A tryptophan on a strand of the bacterial ribosomal protein S18 acetylase RimI is the landmark of this binding site. The binder is a 66-residue minibinder that meets the site with its strands and its C-terminal tail.

Target sequence: MRLELATQNDFDAIIAFYDDVTERTPEMATYARWSKRKHPTIESIKVYINEGSMYIYREQGVIVGAIAVTMYQGEDYHAIDWSQQVPDEKVAVIHILAVSPGYQGKGIGSEMIREAIRMAKSKGMQAIRLDALASNTPAHKLYKRLGFEYRGQQHLYAKNTGWTDFYFFELKQ

Starting binder: VIRFRTEEEFERYLREEFEEAEDLAEEEPGRVVEVRKRGISYLARLFLRNGRPYRYYLQREDDLNQ

Backbone model:
Amino acid sequence: MRLELATQNDFDAIIAFYDDVTERTPEMATYARWSKRKHPTIESIKVYINEGSMYIYREQGVIVGAIAVTMYQGEDYHAIDWSQQVPDEKVAVIHILAVSPGYQGKGIGSEMIREAIRMAKSKGMQAIRLDALASNTPAHKLYKRLGFEYRGQQHLYAKNTGWTDFYFFELKQ
Amino acid sequence: VIRFRTEEEFERYLREEFEEAEDLAEEEPGRVVEVRKRGISYLARLFLRNGRPYRYYLQREDDLNQ
Repeated sequence: MRLELATQNDFDAIIAFYDDVTERTPEMATYARWSKRKHPTIESIKVYINEGSMYIYREQGVIVGAIAVTMYQGEDYHAIDWSQQVPDEKVAVIHILAVSPGYQGKGIGSEMIREAIRMAKSKGMQAIRLDALASNTPAHKLYKRLGFEYRGQQHLYAKNTGWTDFYFFELKQ
Repeated sequence: VIRFRTEEEFERYLREEFEEAEDLAEEEPGRVVEVRKRGISYLARLFLRNGRPYRYYLQREDDLNQ
């Protein structure tokens, strides 16, 4: 597997990676409404690293991709009409997937998602889910191409967006 | 599933369970309060209909939106 589990030693490099993505990828601001230190935040990255949910993709020693994969879902997911009821601790969720601006268009994002799918299956997860802003049509297309199904939407609050619409997707295991 | 009959019950629950609280939104579709526990931030979302609570979610701030 090309994904490497992040450790505390990777923290500064991961922060720099997300800073670079948010500063140099205008599409992230337009479609996902990410911005430096507002989303993803330093605090969220610390939590993902500490709980063993943060993964990195390296090329020649340099971080060129990152993804967080939790082996649980949050309460905001409970209102969606999923294909089956699954206990929260049996749902894998994909978060904050990004590829370095200089490495986009090379299939790295798709490969990280495929590896996350294999990892979730190996850990006995019964579903893989994610949310994306309604505006994030590139992400919708990417996940649909990889077999994810749209399951619904919610009008929810996040600090970086305020109240806005989130689309929810699922891959059955 | 935690349920509240009134906003006062919600406010009391937050005071008892969390170390800090800051209101972020107070209008339809509901209230959003940022709370902290053991150094971790959460958004406590209370949905209101005609002034009455009907749904509550607690989630870590960044687990939503990808």

All structures here are modelled, and every effect on binding is an estimate that no experiment has checked. Each round makes one replacement in the current lead, the best binder so far, and only improvements are carried forward.

## Round 1: E61L

Q: Binder Glu61, in the tail, forms a salt bridge with target Lys159 but lies near the like charge of target Glu43. Does E61L weaken or strengthen the association?

A: It is predicted to weaken it. The variant cannot be placed reliably, so the cause is uncertain, though these charged surroundings may prefer a polar side chain.

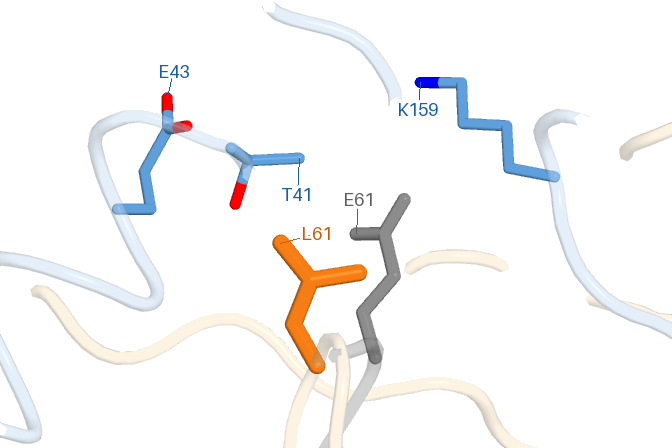
E61L beside target Thr41, Glu43 and Lys159, with the old side chain gray, the new one orange and target residues blue. These views use one predicted model apiece and draw its polar contacts as dashes; the text goes by what most predictions agree on, which may be fewer bonds.

## Round 2: Q59G

Q: Binder Gln59, on the fourth strand, rests against target Gly74 and Asp76. Does Q59G make a better or a worse binder?

A: A far worse one, by prediction, with no dependable binding geometry. Glycine removes the side chain and may also loosen the strand leading into the tail.

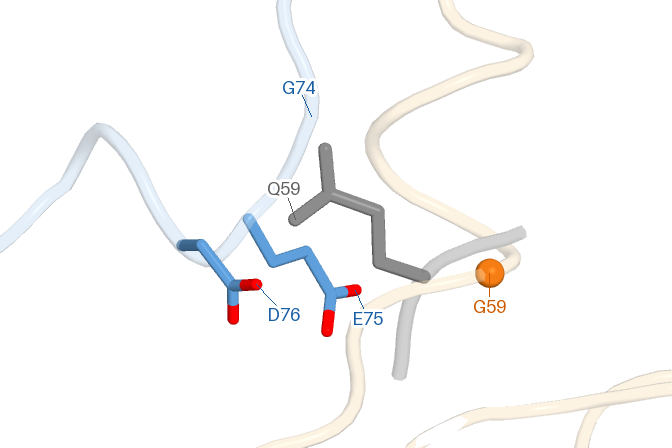
Q59G laid onto the earlier design's pose, with target Gly74, Glu75 and Asp76.

## Round 3: S41T

Q: Binder Ser41, on the third strand, only grazes target Glu43. Before I order S41T, does it hurt binding?

A: No, predicted binding improves greatly, and this becomes the current lead. Binder Thr41 hydrogen-bonds to target Glu43 through both backbone and side chain. Binder Glu61 loses both its unfavorable approach to that glutamate and its salt bridge. Threonine's branched side chain favors strands and may hold the bonding groups in place.

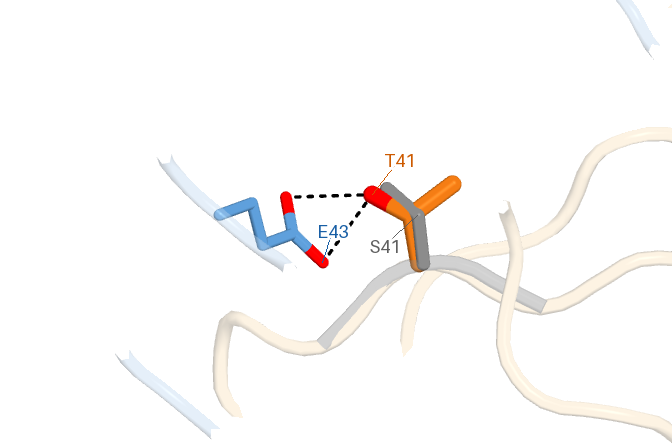
S41T beside target Glu43.

## Round 4: D63V

Q: In the tail, binder Asp63 hydrogen-bonds to target Tyr48 and, through its backbone, to target His95. Does D63V loosen or tighten the association?

A: Neither, in the model. The backbone bond survives, the Tyr48 bond goes, and binder Asn65 trades some contacts for others. The carboxylate seems dispensable, or the rearrangement compensates.

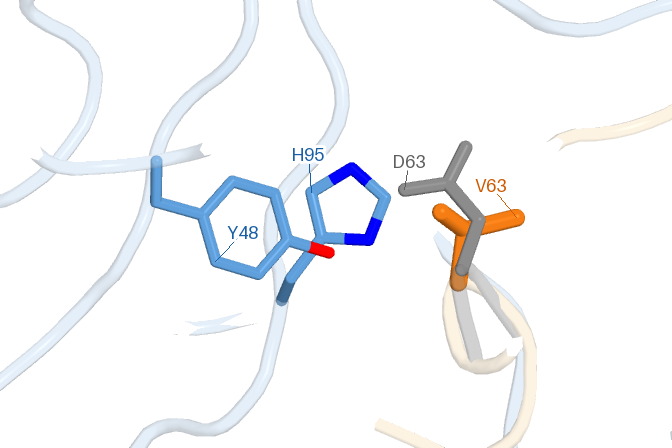
D63V with target Tyr48 and His95.

## Round 5: V32M

Q: Binder Val32, on the second strand, sits against target Tyr157 and the landmark tryptophan, Trp163. Would you judge V32M a better or a worse binder?

A: It is predicted to be much worse. No trustworthy pose emerges, but a plausible reading is that these rings leave room for compact valine and not for the longer methionine.

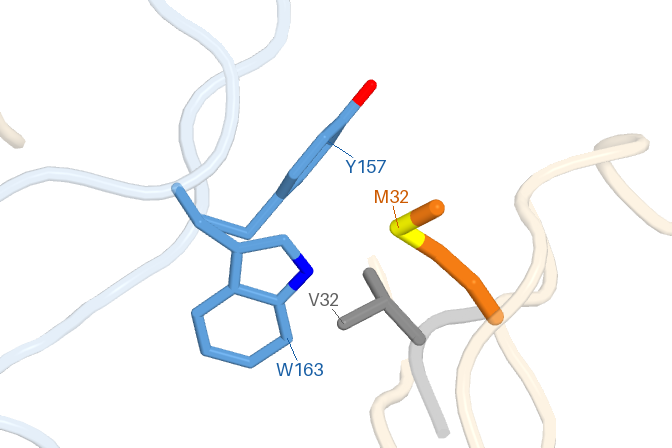
V32M with target Tyr157 and Trp163.

## Round 6: Y57L

Q: Binder Tyr57, on the fourth strand, lies against target Glu75, Asp76 and His78. Would Y57L harm binding?

A: No, it is expected to help, and it joins S41T in the current lead. Leucine keeps only the Glu75 contact, but binder Leu43, Arg55 and Leu64 now reach target Tyr157, Gln154 and Asp76, respectively. The smaller side chain may let its neighbors settle closer.

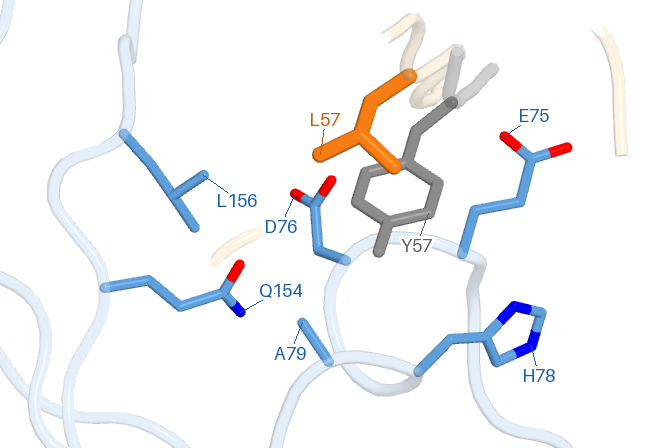
Y57L among target Glu75, Asp76, His78 and Gln154.

## Round 7: P29L

Q: Binder Pro29, in the loop between the first two strands, leans on target Trp163. Does P29L weaken or strengthen the association?

A: The modelled association weakens. Leucine finds no lasting contact with the target, so losing touch with the tryptophan is the likely cost.

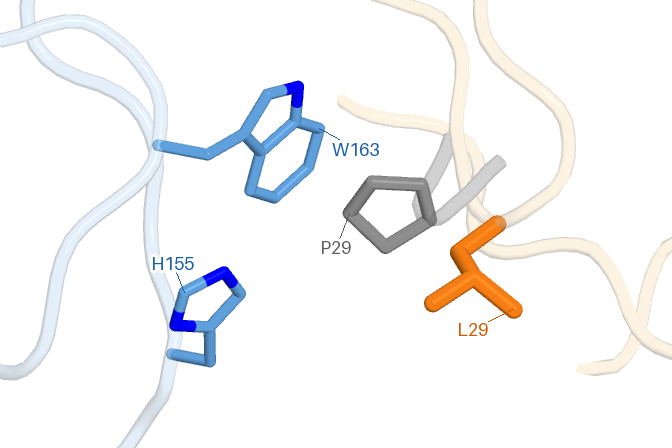
P29L near target His155 and Trp163.

## Round 8: N65I

Q: Binder Asn65, in the tail, touches target His95 and Asp131. Its side chain hydrogen-bonds to the target backbone at Ile96 and Asp131, and its backbone to target His39 and Asp131. Is N65I a better or a worse binder?

A: Far worse, as computed. Isoleucine lies against target Asp76, Leu156 and Phe166 instead, and binder Arg36 and Thr41 let go of target Glu43. Without the amide to anchor the tail, the binder appears to shift.

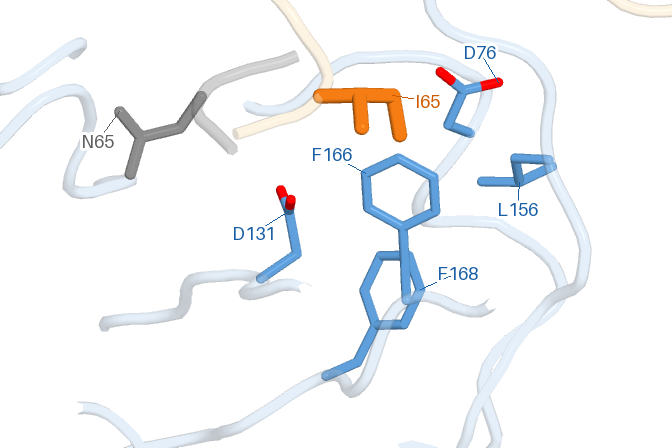
N65I with target Asp76, Asp131, Leu156 and Phe166, the old binder laid onto the new pose.

## Round 9: N65P

Q: The current lead still has Asn65 bonded to target His39, Ile96 and Asp131. Before N65P goes on the order sheet, does it hurt binding?

A: Yes, predicted binding suffers badly. Proline meets the same target residues as isoleucine did, and the same bonds to target Glu43 vanish. Two different side chains failing alike point to the missing amide.

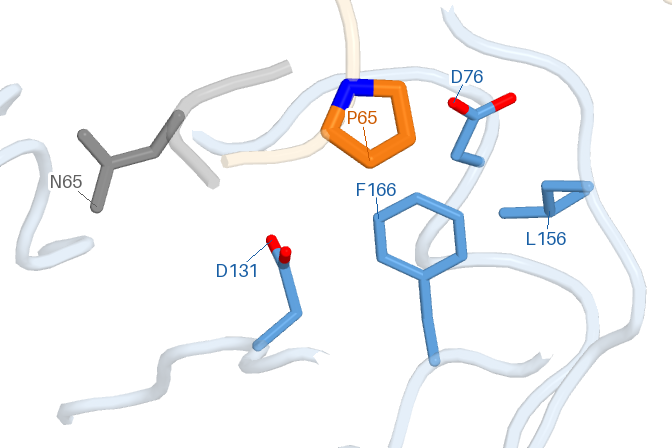
N65P with target Asp76, Asp131, Leu156 and Phe166, the old binder laid onto the new pose.

## Round 10: E61D

Q: Binder Glu61 now touches target Lys159 without a salt bridge. Does E61D strengthen or weaken the association?

A: It is predicted to do neither. Aspartate forms the bridge, and binder Leu43 also meets the lysine, with no net benefit. A salt bridge may repay little more than the cost of shedding water.

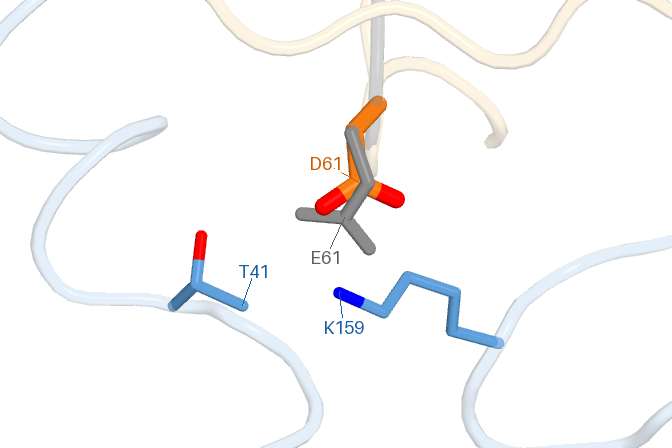
E61D with target Thr41 and Lys159.

## Round 11: D62S

Q: Binder Asp62, in the tail, hydrogen-bonds to target His39, Thr41 and Ser44 and touches target Pro40. Does D62S give a better or a worse binder?

A: A worse one, in the model. Serine retains only packing against target Ser44. It is probably too short, and lacks the charge, to replace a carboxylate where a target loop runs into a helix.

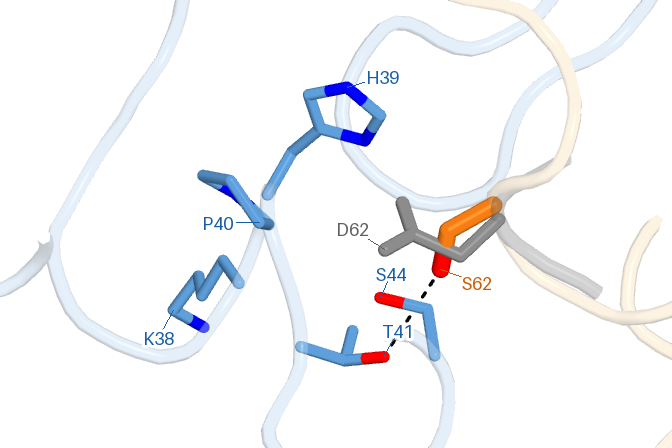
D62S beside target His39, Pro40, Thr41 and Ser44.

## Round 12: E34R

Q: Binder Glu34, on the second strand, forms a salt bridge with target Lys159. Will binding suffer with E34R?

A: Yes, it is expected to. Arginine puts a positive charge beside the lysine, and binder Leu24 loses its contact there. Repulsion is the likely cause, and a new bridge from binder Glu61 does not make up for it.

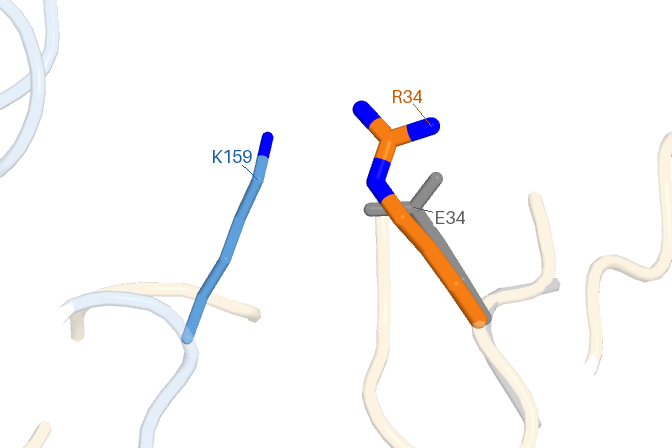
E34R beside target Lys159.

## Round 13: L64A

Q: Binder Leu64, in the tail, nestles among target Asp76, Asp131, Leu156 and Phe166. Does L64A weaken or strengthen the association?

A: It sharply weakens the predicted association. Alanine merely brushes target His39, Tyr48 and His95, while binder Arg36 and Leu58 lose their bonds to target Glu43 and Glu75. Leucine's nonpolar bulk probably seats the tail and, through it, the strands.

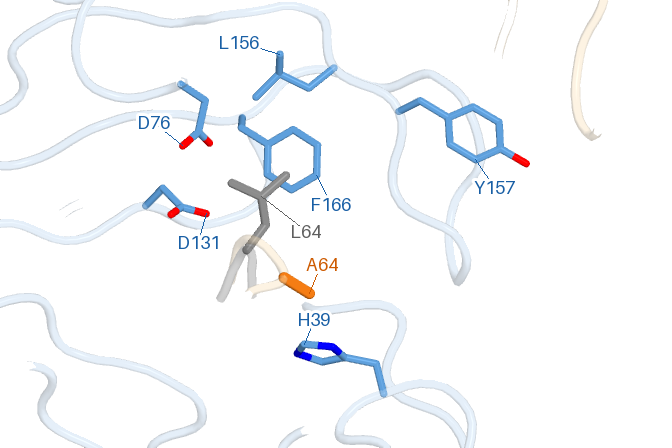
L64A with target His39, Asp76, Asp131, Leu156 and Phe166.

## Round 14: R45M

Q: Binder Arg45, on the third strand, forms a salt bridge with target Asp76 and touches target Tyr157. Could you assess whether R45M is a better or a worse binder?

A: A better one, by prediction, and it enters the current lead. Methionine fits against target Leu156, Tyr157 and Trp163. Covering this hydrophobic patch seems to outweigh both the lost bridge and a new like-charge approach between binder Asp63 and target Asp76.

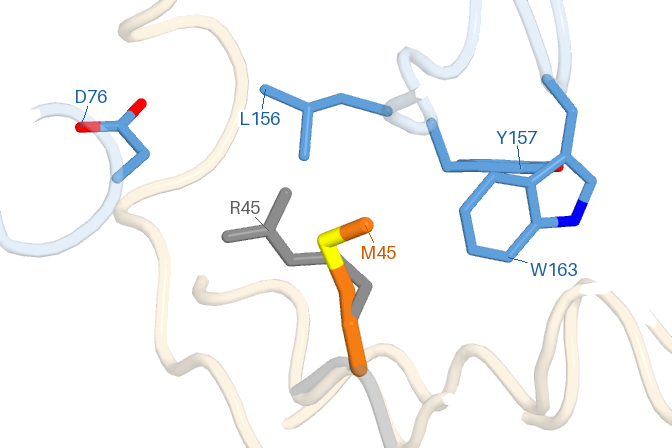
R45M with target Asp76, Leu156, Tyr157 and Trp163.

## Round 15: R60I

Q: Binder Arg60, on the fourth strand, lies along target Val47 and hydrogen-bonds to target Tyr72. Before I order R60I, is it bad for binding?

A: Yes, computed binding falls steeply. Isoleucine holds no consistent contact, and binder Ala25, Arg36 and Thr41 lose contacts too. The position apparently needs arginine's reach and polar tip.

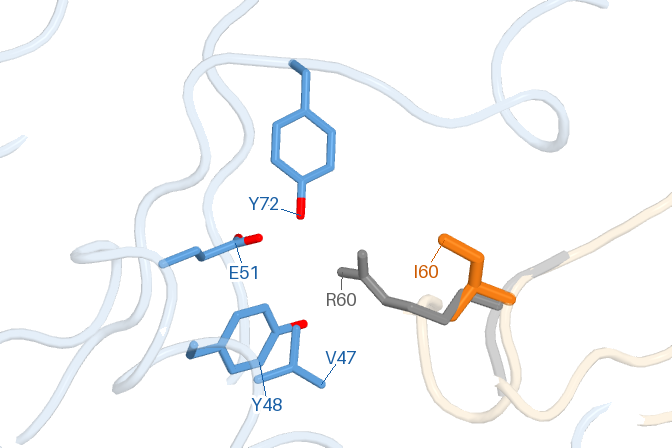
R60I with target Val47, Tyr48, Glu51 and Tyr72.

## Round 16: G30L

Q: Binder Gly30, opening the second strand, makes only glancing contact with target Trp163. Does G30L tighten or loosen the association?

A: It is predicted to loosen it greatly. Leucine and binder Glu27 both gain contact with the tryptophan, but binder Leu24, Ala25 and Pro29 part from target Lys159, Tyr157 and His155. The added bulk may pry this edge away or distort a turn that needs glycine.

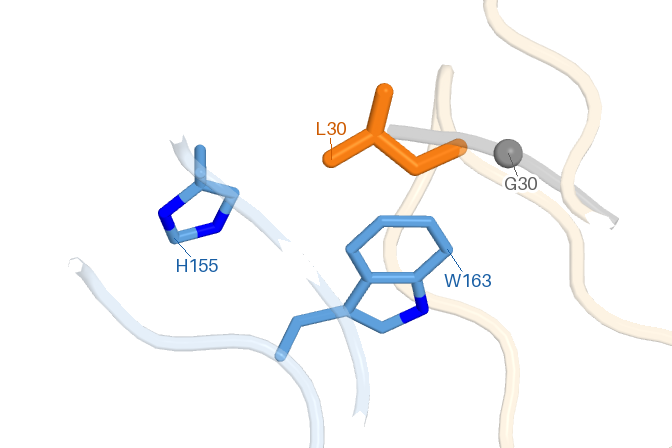
G30L with target His155 and Trp163.

## Round 17: P29E

Q: Binder Pro29 now rests on target His155 and Trp163. Does P29E make a better or a worse binder?

A: Neither; predicted binding stays comparable, and proline remains. Glutamate keeps both contacts and hydrogen-bonds to the histidine. Set beside P29L, this suggests that staying on these rings matters more than proline itself.

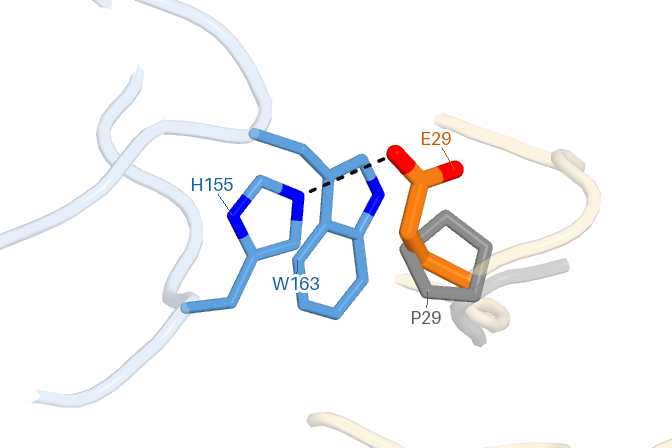
P29E with target His155 and Trp163.

## The best design and what the target wants

The top-ranked design carries S41T, Y57L and R45M. Its interface is modelled with confidence, and it is predicted to bind far better than the start.

Final binder: VIRFRTEEEFERYLREEFEEAEDLAEEEPGRVVEVRKRGITYLAMLFLRNGRPYRYLLQREDDLNQ

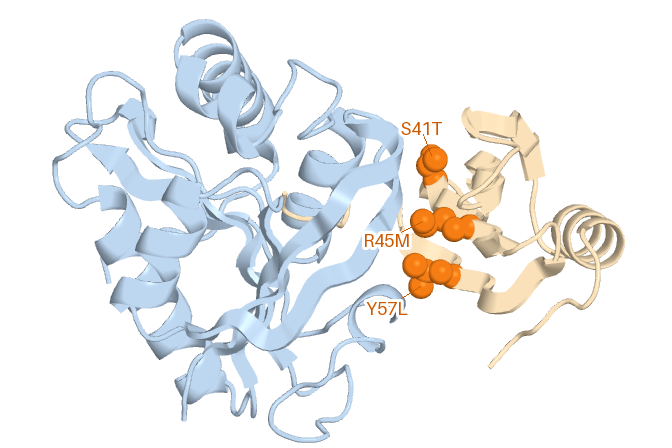
The final complex, with the target pale blue, the binder pale orange and the side chains that differ from the start as orange spheres.

The predictions favor a binder whose fourth strand and tail are firmly anchored. That means a side chain such as glutamine at 59, a long polar arginine at 60, a carboxylate at 62, leucine's bulk at 64 and an amide at 65 for the target backbone. Binder position 63 accepts valine, and 61 takes either acidic residue but fares worse with leucine.

Across the strands, they favor threonine at binder position 41 for target Glu43, leucine over tyrosine at 57, and an acid at 34 facing target Lys159. The patch around target Trp163 is best met by methionine at binder position 45, compact valine at 32, glycine at 30, and proline or glutamate at 29.

The changes to avoid, on these models, are larger nonpolar residues at binder positions 29, 30 and 32, positive charge at 34, trimmed side chains at 59, 62 and 64, and nonpolar replacements at 60, 61 and 65.